Scientist: What are we starting from, and how does it sit?

The target is a putative bacterial endonuclease: MEKYYVYLLVSLMDNSWYIGYTSNLDERIIQHNSGRTITTSKKMPWEILYYEVSFTKQDAIAREKYLKSGMGRRYLKNRLKNQLDF

The starting binder is a nanobody: QVQLVESGGGLVQAGGSLRLSCAASGSINSGSPMGWYRQAPGKQRELVATITRYGLKIYADSVKGRFTISRDNAKNTVYLQMNSLKPEDTAVYYCRHSIIGDGIAIAYWGQGTQVTVSS

The two are predicted to dock like this:
Amino acid sequence: MEKYYVYLLVSLMDNSWYIGYTSNLDERIIQHNSGRTITTSKKMPWEILYYEVSFTKQDAIAREKYLKSGMGRRYLKNRLKNQLDF
Amino acid sequence: QVQLVESGGGLVQAGGSLRLSCAASGSINSGSPMGWYRQAPGKQRELVATITRYGLKIYADSVKGRFTISRDNAKNTVYLQMNSLKPEDTAVYYCRHSIIGDGIAIAYWGQGTQVTVSS
């Protein structure tokens, strides 16, 4: 059964967030920290804060869209409250 | 669940060297990032160097070429070799280790070790 990861990265440069999905989380994190991803290259290094696992691509895409929304951001802040106070 | 023990700080003259060590113990997950931050009086804590989850070493611009981070995964220990020290490197140096489990990352900090560089 193939796994799809919906993940949240934090920039150690400025504490900004990046949300994405991938079938290979390890490879994608390396890619974000290699300077090859246009959206994230200027704010390296990135560290993973959170991920969720989906078992269909459709569910991962839908979840990524939700987490990028205002309500999704509020959900993440509440779920990660003690961790985000750094 | 994770304990971090820093060592190697002290007083050194400008141009000198120090080596910091940070050993992690307790409920340690695989391969999570380990790194060093520092905080000078009246300033915010800042990143000095980190080894990312996949072994990439990243340094603050102010220490590139002078500091080297390394890790011994078997001992869960990260090291910071600090060469050509300057008075502006004076700070409390903190070890940071983050562990991800069940989809959430938790960061742990050491108590800090003082580094003082006299001119």

Colleague: It has no reliably predicted pose on the target. All structures here are modelled, and binding effects are computed from those interfaces rather than measured. Numbering runs sequentially along each chain, without an antibody scheme.

Scientist: What does S32Q do in CDR1?

Colleague: It is expected to help, and becomes the parent. A pose emerges in which Gln32 lies against the target's strand residues Glu47 and Ile48, hydrogen-bonding to the Ile48 backbone. Glutamine's extra reach probably allows that bond.

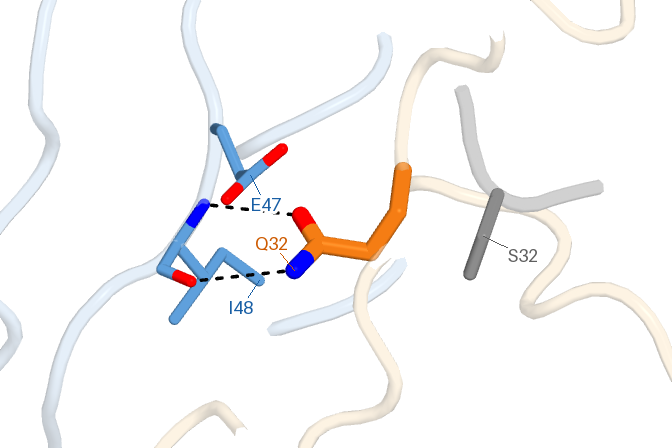
S32Q by target Glu47 and Ile48, with the old binder laid onto the new pose; old side chains are gray, new ones orange and target residues blue. Here and below, any dashes link polar atoms that lie close in one sampled model; only those that persist from model to model count as bonds in the text.

Scientist: And Y54D in CDR2?

Colleague: The prediction hardly moves, so Tyr54 stays. Its ring rests on the target's helical Ile30, whereas aspartate only grazes Ile30 and Ser34. That packing seems to contribute little here.

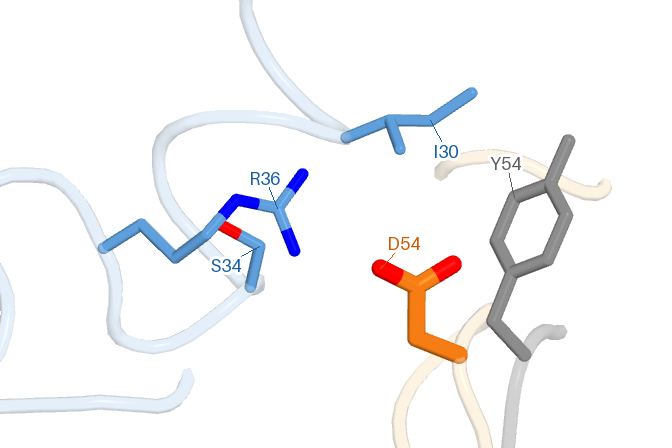
Y54D near target Ile30, Ser34 and Arg36.

Scientist: What about G103V in CDR3?

Colleague: It scores far below the parent. Gly103 makes a backbone-to-backbone hydrogen bond with target Tyr51, and with valine no dependable pose remains. The loop may need glycine's flexibility or small size there.

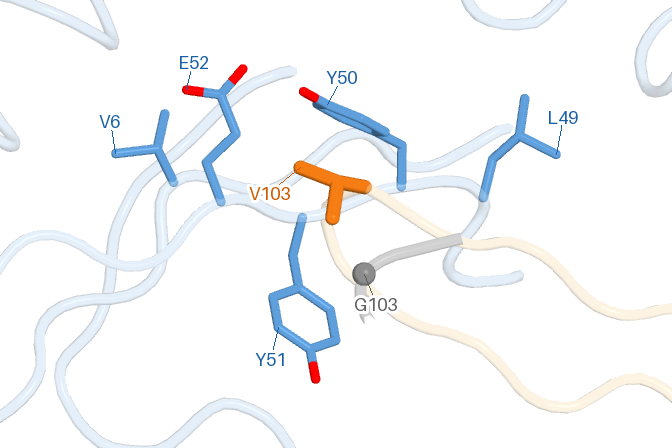
G103V laid onto the parent's pose, near target Leu49, Tyr50 and Tyr51.

Scientist: Next door, I104V?

Colleague: It scores level with the parent and is not kept. Both side chains contact target Tyr50 and Leu80, and valine also touches Gln83. Either branched hydrophobic residue appears to suit this patch.

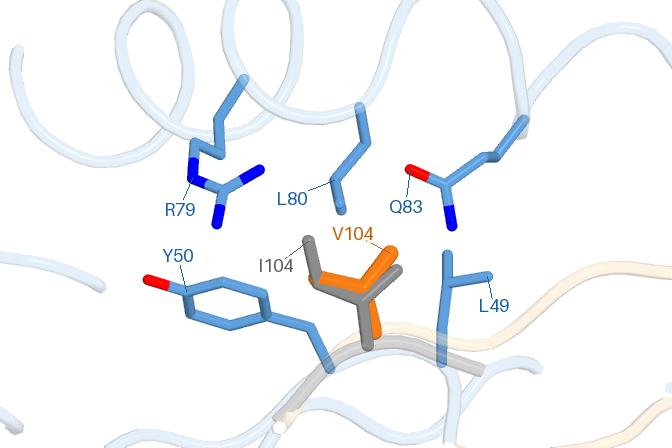
I104V beside target Tyr50, Leu80 and Gln83.

Scientist: How does S98M+G101D+A105D fare?

Colleague: The modelled interaction gets much weaker, and the pose becomes uncertain. In the parent's CDR3, Ser98 hydrogen-bonds to target Glu47, the Gly101 backbone to Tyr51, and the Ala105 backbone to Leu49 and Gln83. Losing a hydroxyl or placing a charge against Leu49 could be costly, but the mutations cannot be separated.

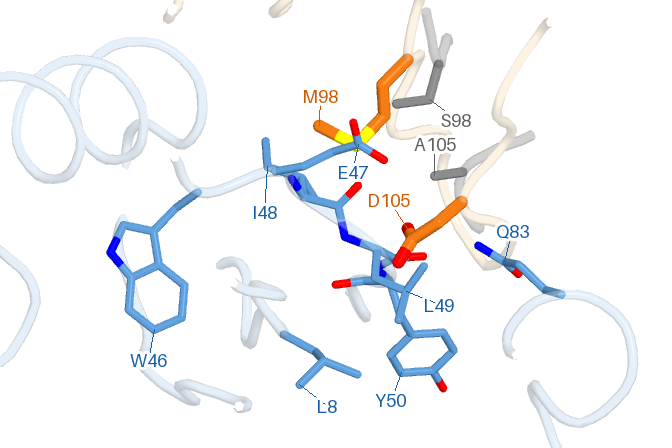
A105D and S98M laid onto the parent's pose, near target Glu47, Leu49 and Gln83.

Scientist: And T50Q+I100L+A105Q?

Colleague: This is expected to hurt badly, again leaving no settled pose. The parent's Thr50 sits against target Pro45, Ile100 against Ile48 and Tyr51, and Ala105 against Leu49. Three packing sites change at once, so none can be singled out.

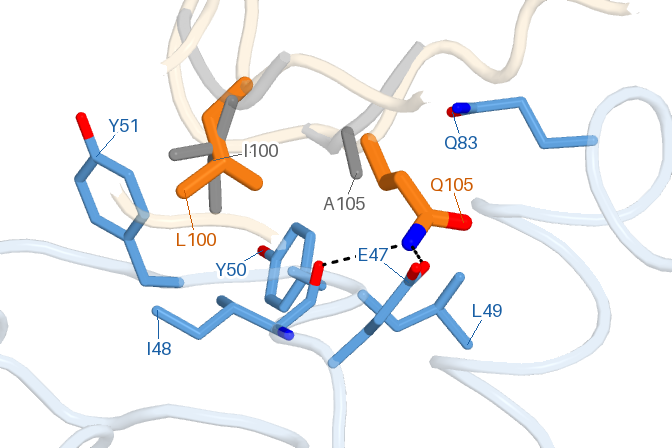
A105Q and I100L near target Ile48, Leu49 and Tyr51.

Scientist: Back in CDR2, T52F?

Colleague: It scores above the parent and replaces it. Threonine touches only target Asn33, while phenylalanine also reaches Pro45, and aromatic rings often pack well on proline. Binder Leu56 and Ile104 pick up Asn33 and Gln83 respectively, although Pro33 leaves target Leu12 and Gly101 loses its bond to Tyr51.

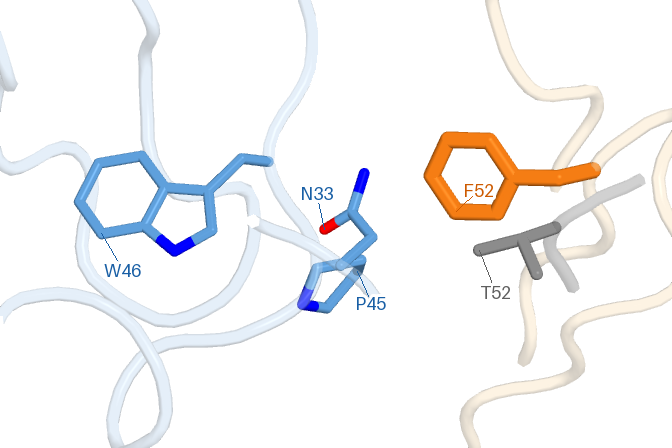
T52F beside target Asn33, Pro45 and Trp46.

Scientist: What happens with L56Q?

Colleague: The modelled interaction is essentially unchanged, so Leu56 remains. Glutamine keeps the contact with target Asn33 and adds a hydrogen bond to its backbone, while binder Ile104 slips off Gln83. An extra hydrogen bond need not bring a net gain.

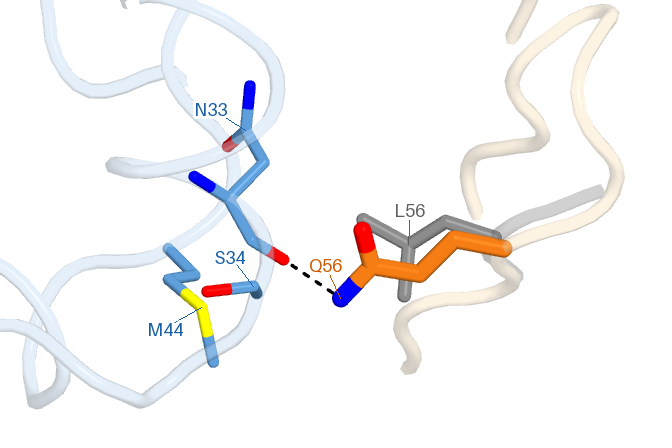
L56Q near target Asn33, Ser34 and Met44.

Scientist: And A105L in CDR3?

Colleague: It is expected to hurt a great deal. Leucine preserves alanine's backbone bond and packing with target Leu49, reaches Glu47 and Ile48, and adds a backbone bond to Gln83. However, binder Gln32 loses both its bond and its packing with Ile48, suggesting that the larger residue displaces it in this parent.

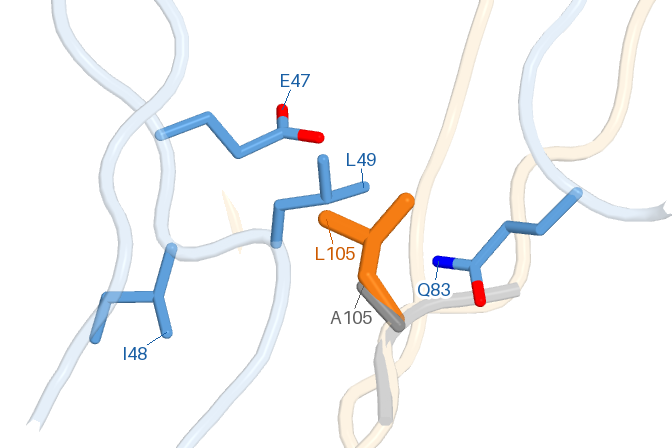
A105L beside target Glu47, Ile48, Leu49 and Gln83.

Scientist: What does I58F bring to CDR2?

Colleague: The modelled interaction gets stronger, making this the parent. Isoleucine contacts the target's loop residues Met44 and Pro45; the broader ring covers both plus Asn33, and binder Leu56 now meets Ser34. Fuller coverage of this surface plausibly explains the gain.

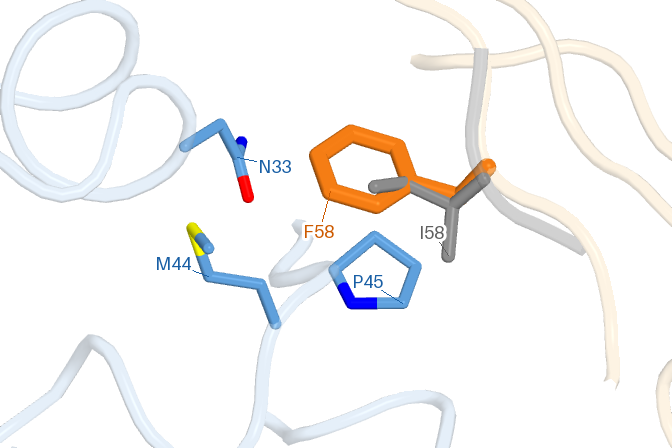
I58F beside target Asn33, Met44 and Pro45.

Scientist: What of A105L on this parent?

Colleague: It scores below, so Ala105 stays. Leucine retains the Leu49 contacts and adds target Glu47, while binder Trp109 gains Phe86, but the backbone bond to Gln83 disappears. The earlier leucine mutant had that bond and still suffered, so the contacts offer no common explanation.

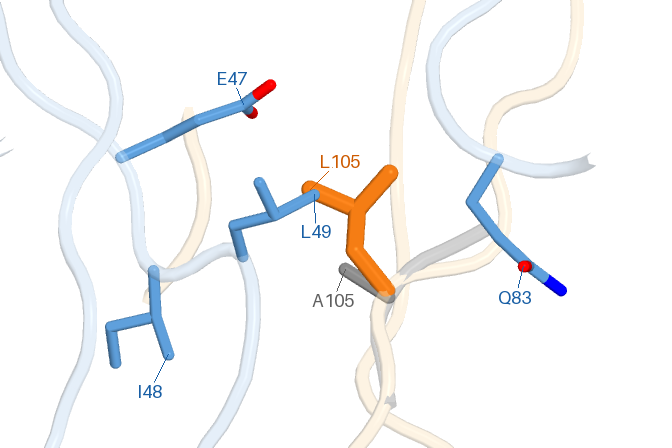
A105L near target Glu47, Leu49 and Gln83.

Scientist: How about F52M+L56G+I106V?

Colleague: Together they are expected to hurt. Met52 keeps target Asn33 but loses Pro45, Gly56 gives up Asn33 and Ser34, and Val106 drops a faint touch on Gln83. Binder Tyr54 also loses a hydrogen bond to Asn33. Thinner CDR2 packing may outweigh the contacts that binder Pro33 and Ile100 gain with Leu12 and Tyr50.

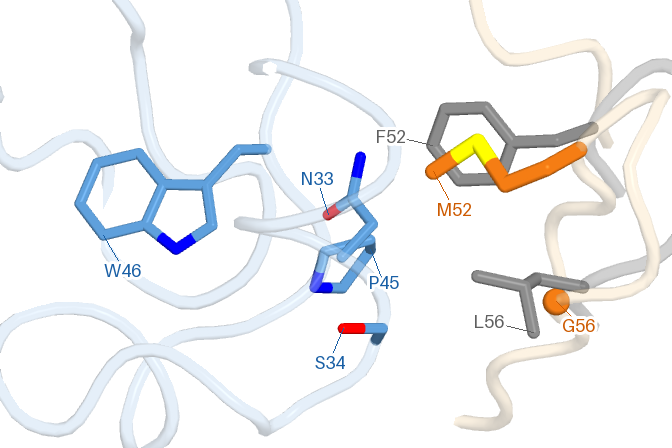
F52M and L56G near target Asn33, Ser34 and Pro45.

Scientist: And F58L?

Colleague: The modelled interaction weakens. Leucine holds target Pro45 and finds Leu12, but abandons Asn33 and Met44. Binder Leu47 and Thr50 also leave Pro45, and Leu56 leaves Ser34, though Tyr54 gains packing on Asn33. With isoleucine also scoring below phenylalanine, the ring seems to matter beyond hydrophobicity alone.

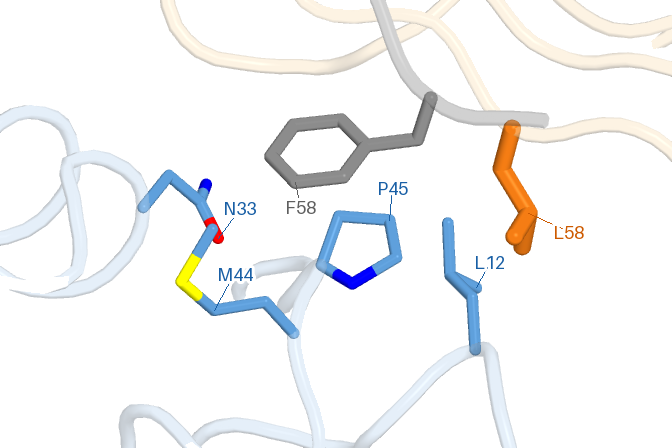
F58L near target Leu12, Asn33, Met44 and Pro45.

Scientist: What about Q32M+R96V+I104E?

Colleague: It falls far below the parent, with no trustworthy pose. It removes Gln32's bonding amide by target Ile48 and the salt bridges from CDR3's Arg96 to Glu47 and Asp85, and puts a charge where Ile104 meets Tyr50. Any of these could be responsible.

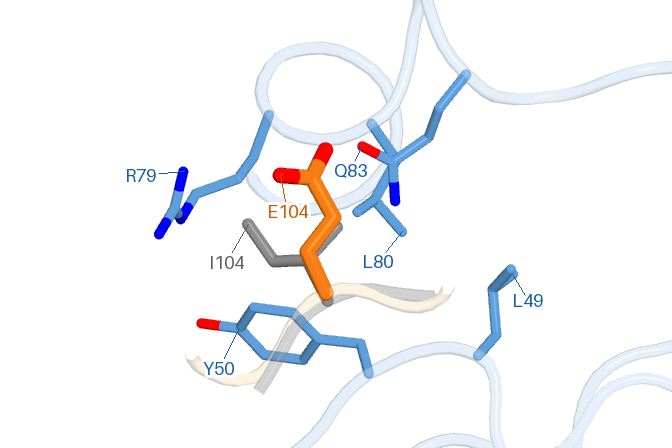
I104E laid onto the parent's pose, near target Tyr50, Arg79 and Leu80.

Scientist: And P33G+F58K+R96K?

Colleague: The modelled interaction is far weaker, and its placement is unresolved. The binder gives up Pro33, which rests on target Glu47, along with the Phe58 ring over Met44 and Pro45. Lysine preserves Arg96's charge but not its hydrogen-bonding geometry. The individual costs are unknown.

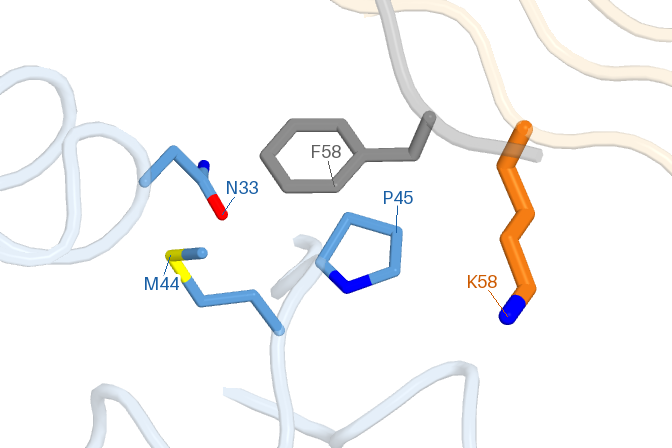
F58K near target Asn33, Met44 and Pro45.

Scientist: How does P33S+L56Q+A105L do?

Colleague: It is expected to help, and all three carry forward. Ser33 hydrogen-bonds to target Glu47, where proline only packed. Gln56 just brushes the helix, and Leu105 adds Glu47 while keeping Leu49 but losing the Gln83 bond. Binder Gln32 gains Glu47, and Phe52 shifts from Asn33 toward Trp46 and Glu47. Thr50 leaves Pro45, and Tyr54 loses its Asn33 bond.

Alone, L56Q was neutral on an earlier parent and A105L was unfavorable. Ser33 may therefore be important, but it never appears alone, and the gain could depend on the combination.

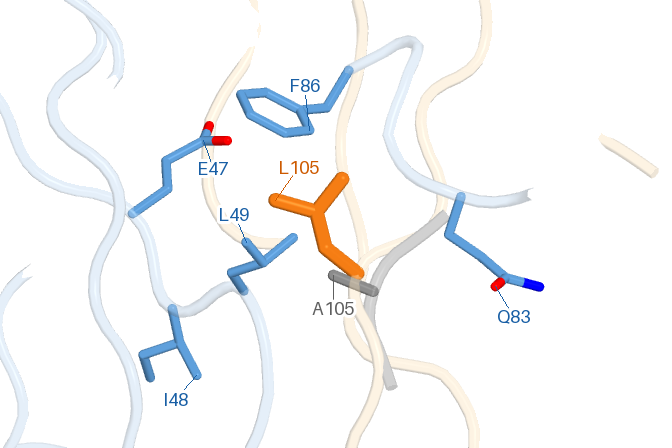
A105L near target Glu47, Leu49, Gln83 and Phe86.

Scientist: What does G103W do?

Colleague: It scores below the parent. Tryptophan keeps glycine's backbone bond to target Tyr51 and contacts Tyr50, Tyr51 and Arg79, while binder Asp102 and Leu105 gain backbone bonds to Tyr51 and Gln83. Yet Ile104 comes off Tyr50. As with valine, a side chain here may strain the loop, despite the added contacts.

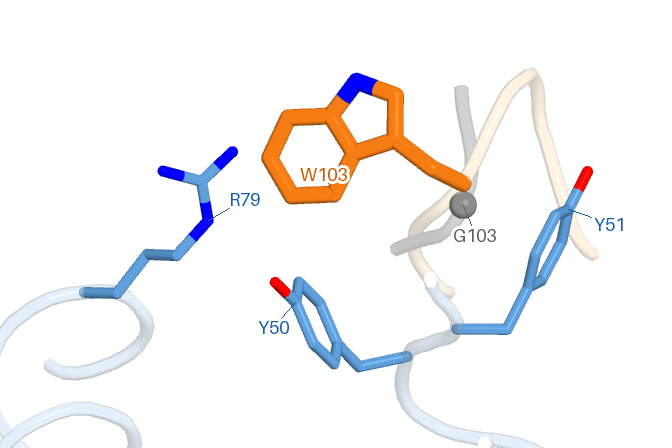
G103W beside target Tyr50, Tyr51 and Arg79.

Scientist: Which design is best overall?

Colleague: The one carrying S32Q+P33S+T52F+L56Q+I58F+A105L. It scores far above the start and has a confidently predicted interface.

Its sequence is: QVQLVESGGGLVQAGGSLRLSCAASGSINSGQSMGWYRQAPGKQRELVATIFRYGQKFYADSVKGRFTISRDNAKNTVYLQMNSLKPEDTAVYYCRHSIIGDGILIAYWGQGTQVTVSS

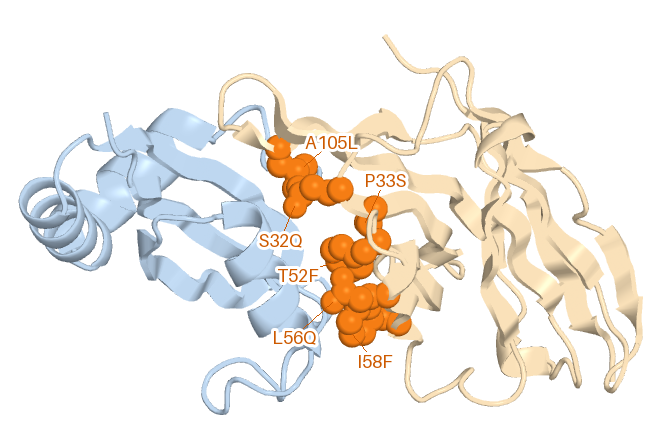
The final complex, with the target pale blue, the binder pale orange and side chains that differ from the start as orange spheres.

Scientist: So what does this target want from a binder?

Colleague: The predictions favor a CDR3 that pairs with the target's strand, through backbone bonds from Gly103 to Tyr51 and from position 105 to Leu49. Hydrophobic side chains flank them: Ile100 on Ile48 and Tyr51, and isoleucine or valine at 104 on Tyr50 and Leu80. They also favor Gln32 reaching the Ile48 backbone, and aromatic rings at 52 and 58 around target Pro45.

Target Glu47 takes hydrogen bonds from Ser33 and Ser98 and a salt bridge from Arg96. Binder Arg45 and Arg53 pair with Asp85 and Asp26, while Ala107 and Trp109 cover Phe86, though none of these contacts is tested in isolation.

Positions 54 and 56 each tolerate a polar replacement. The predictions argue against replacing Gly103 with something bulky, swapping the Phe58 ring for an aliphatic chain, or enlarging position 105 on its own, since leucine there is favored only alongside other mutations.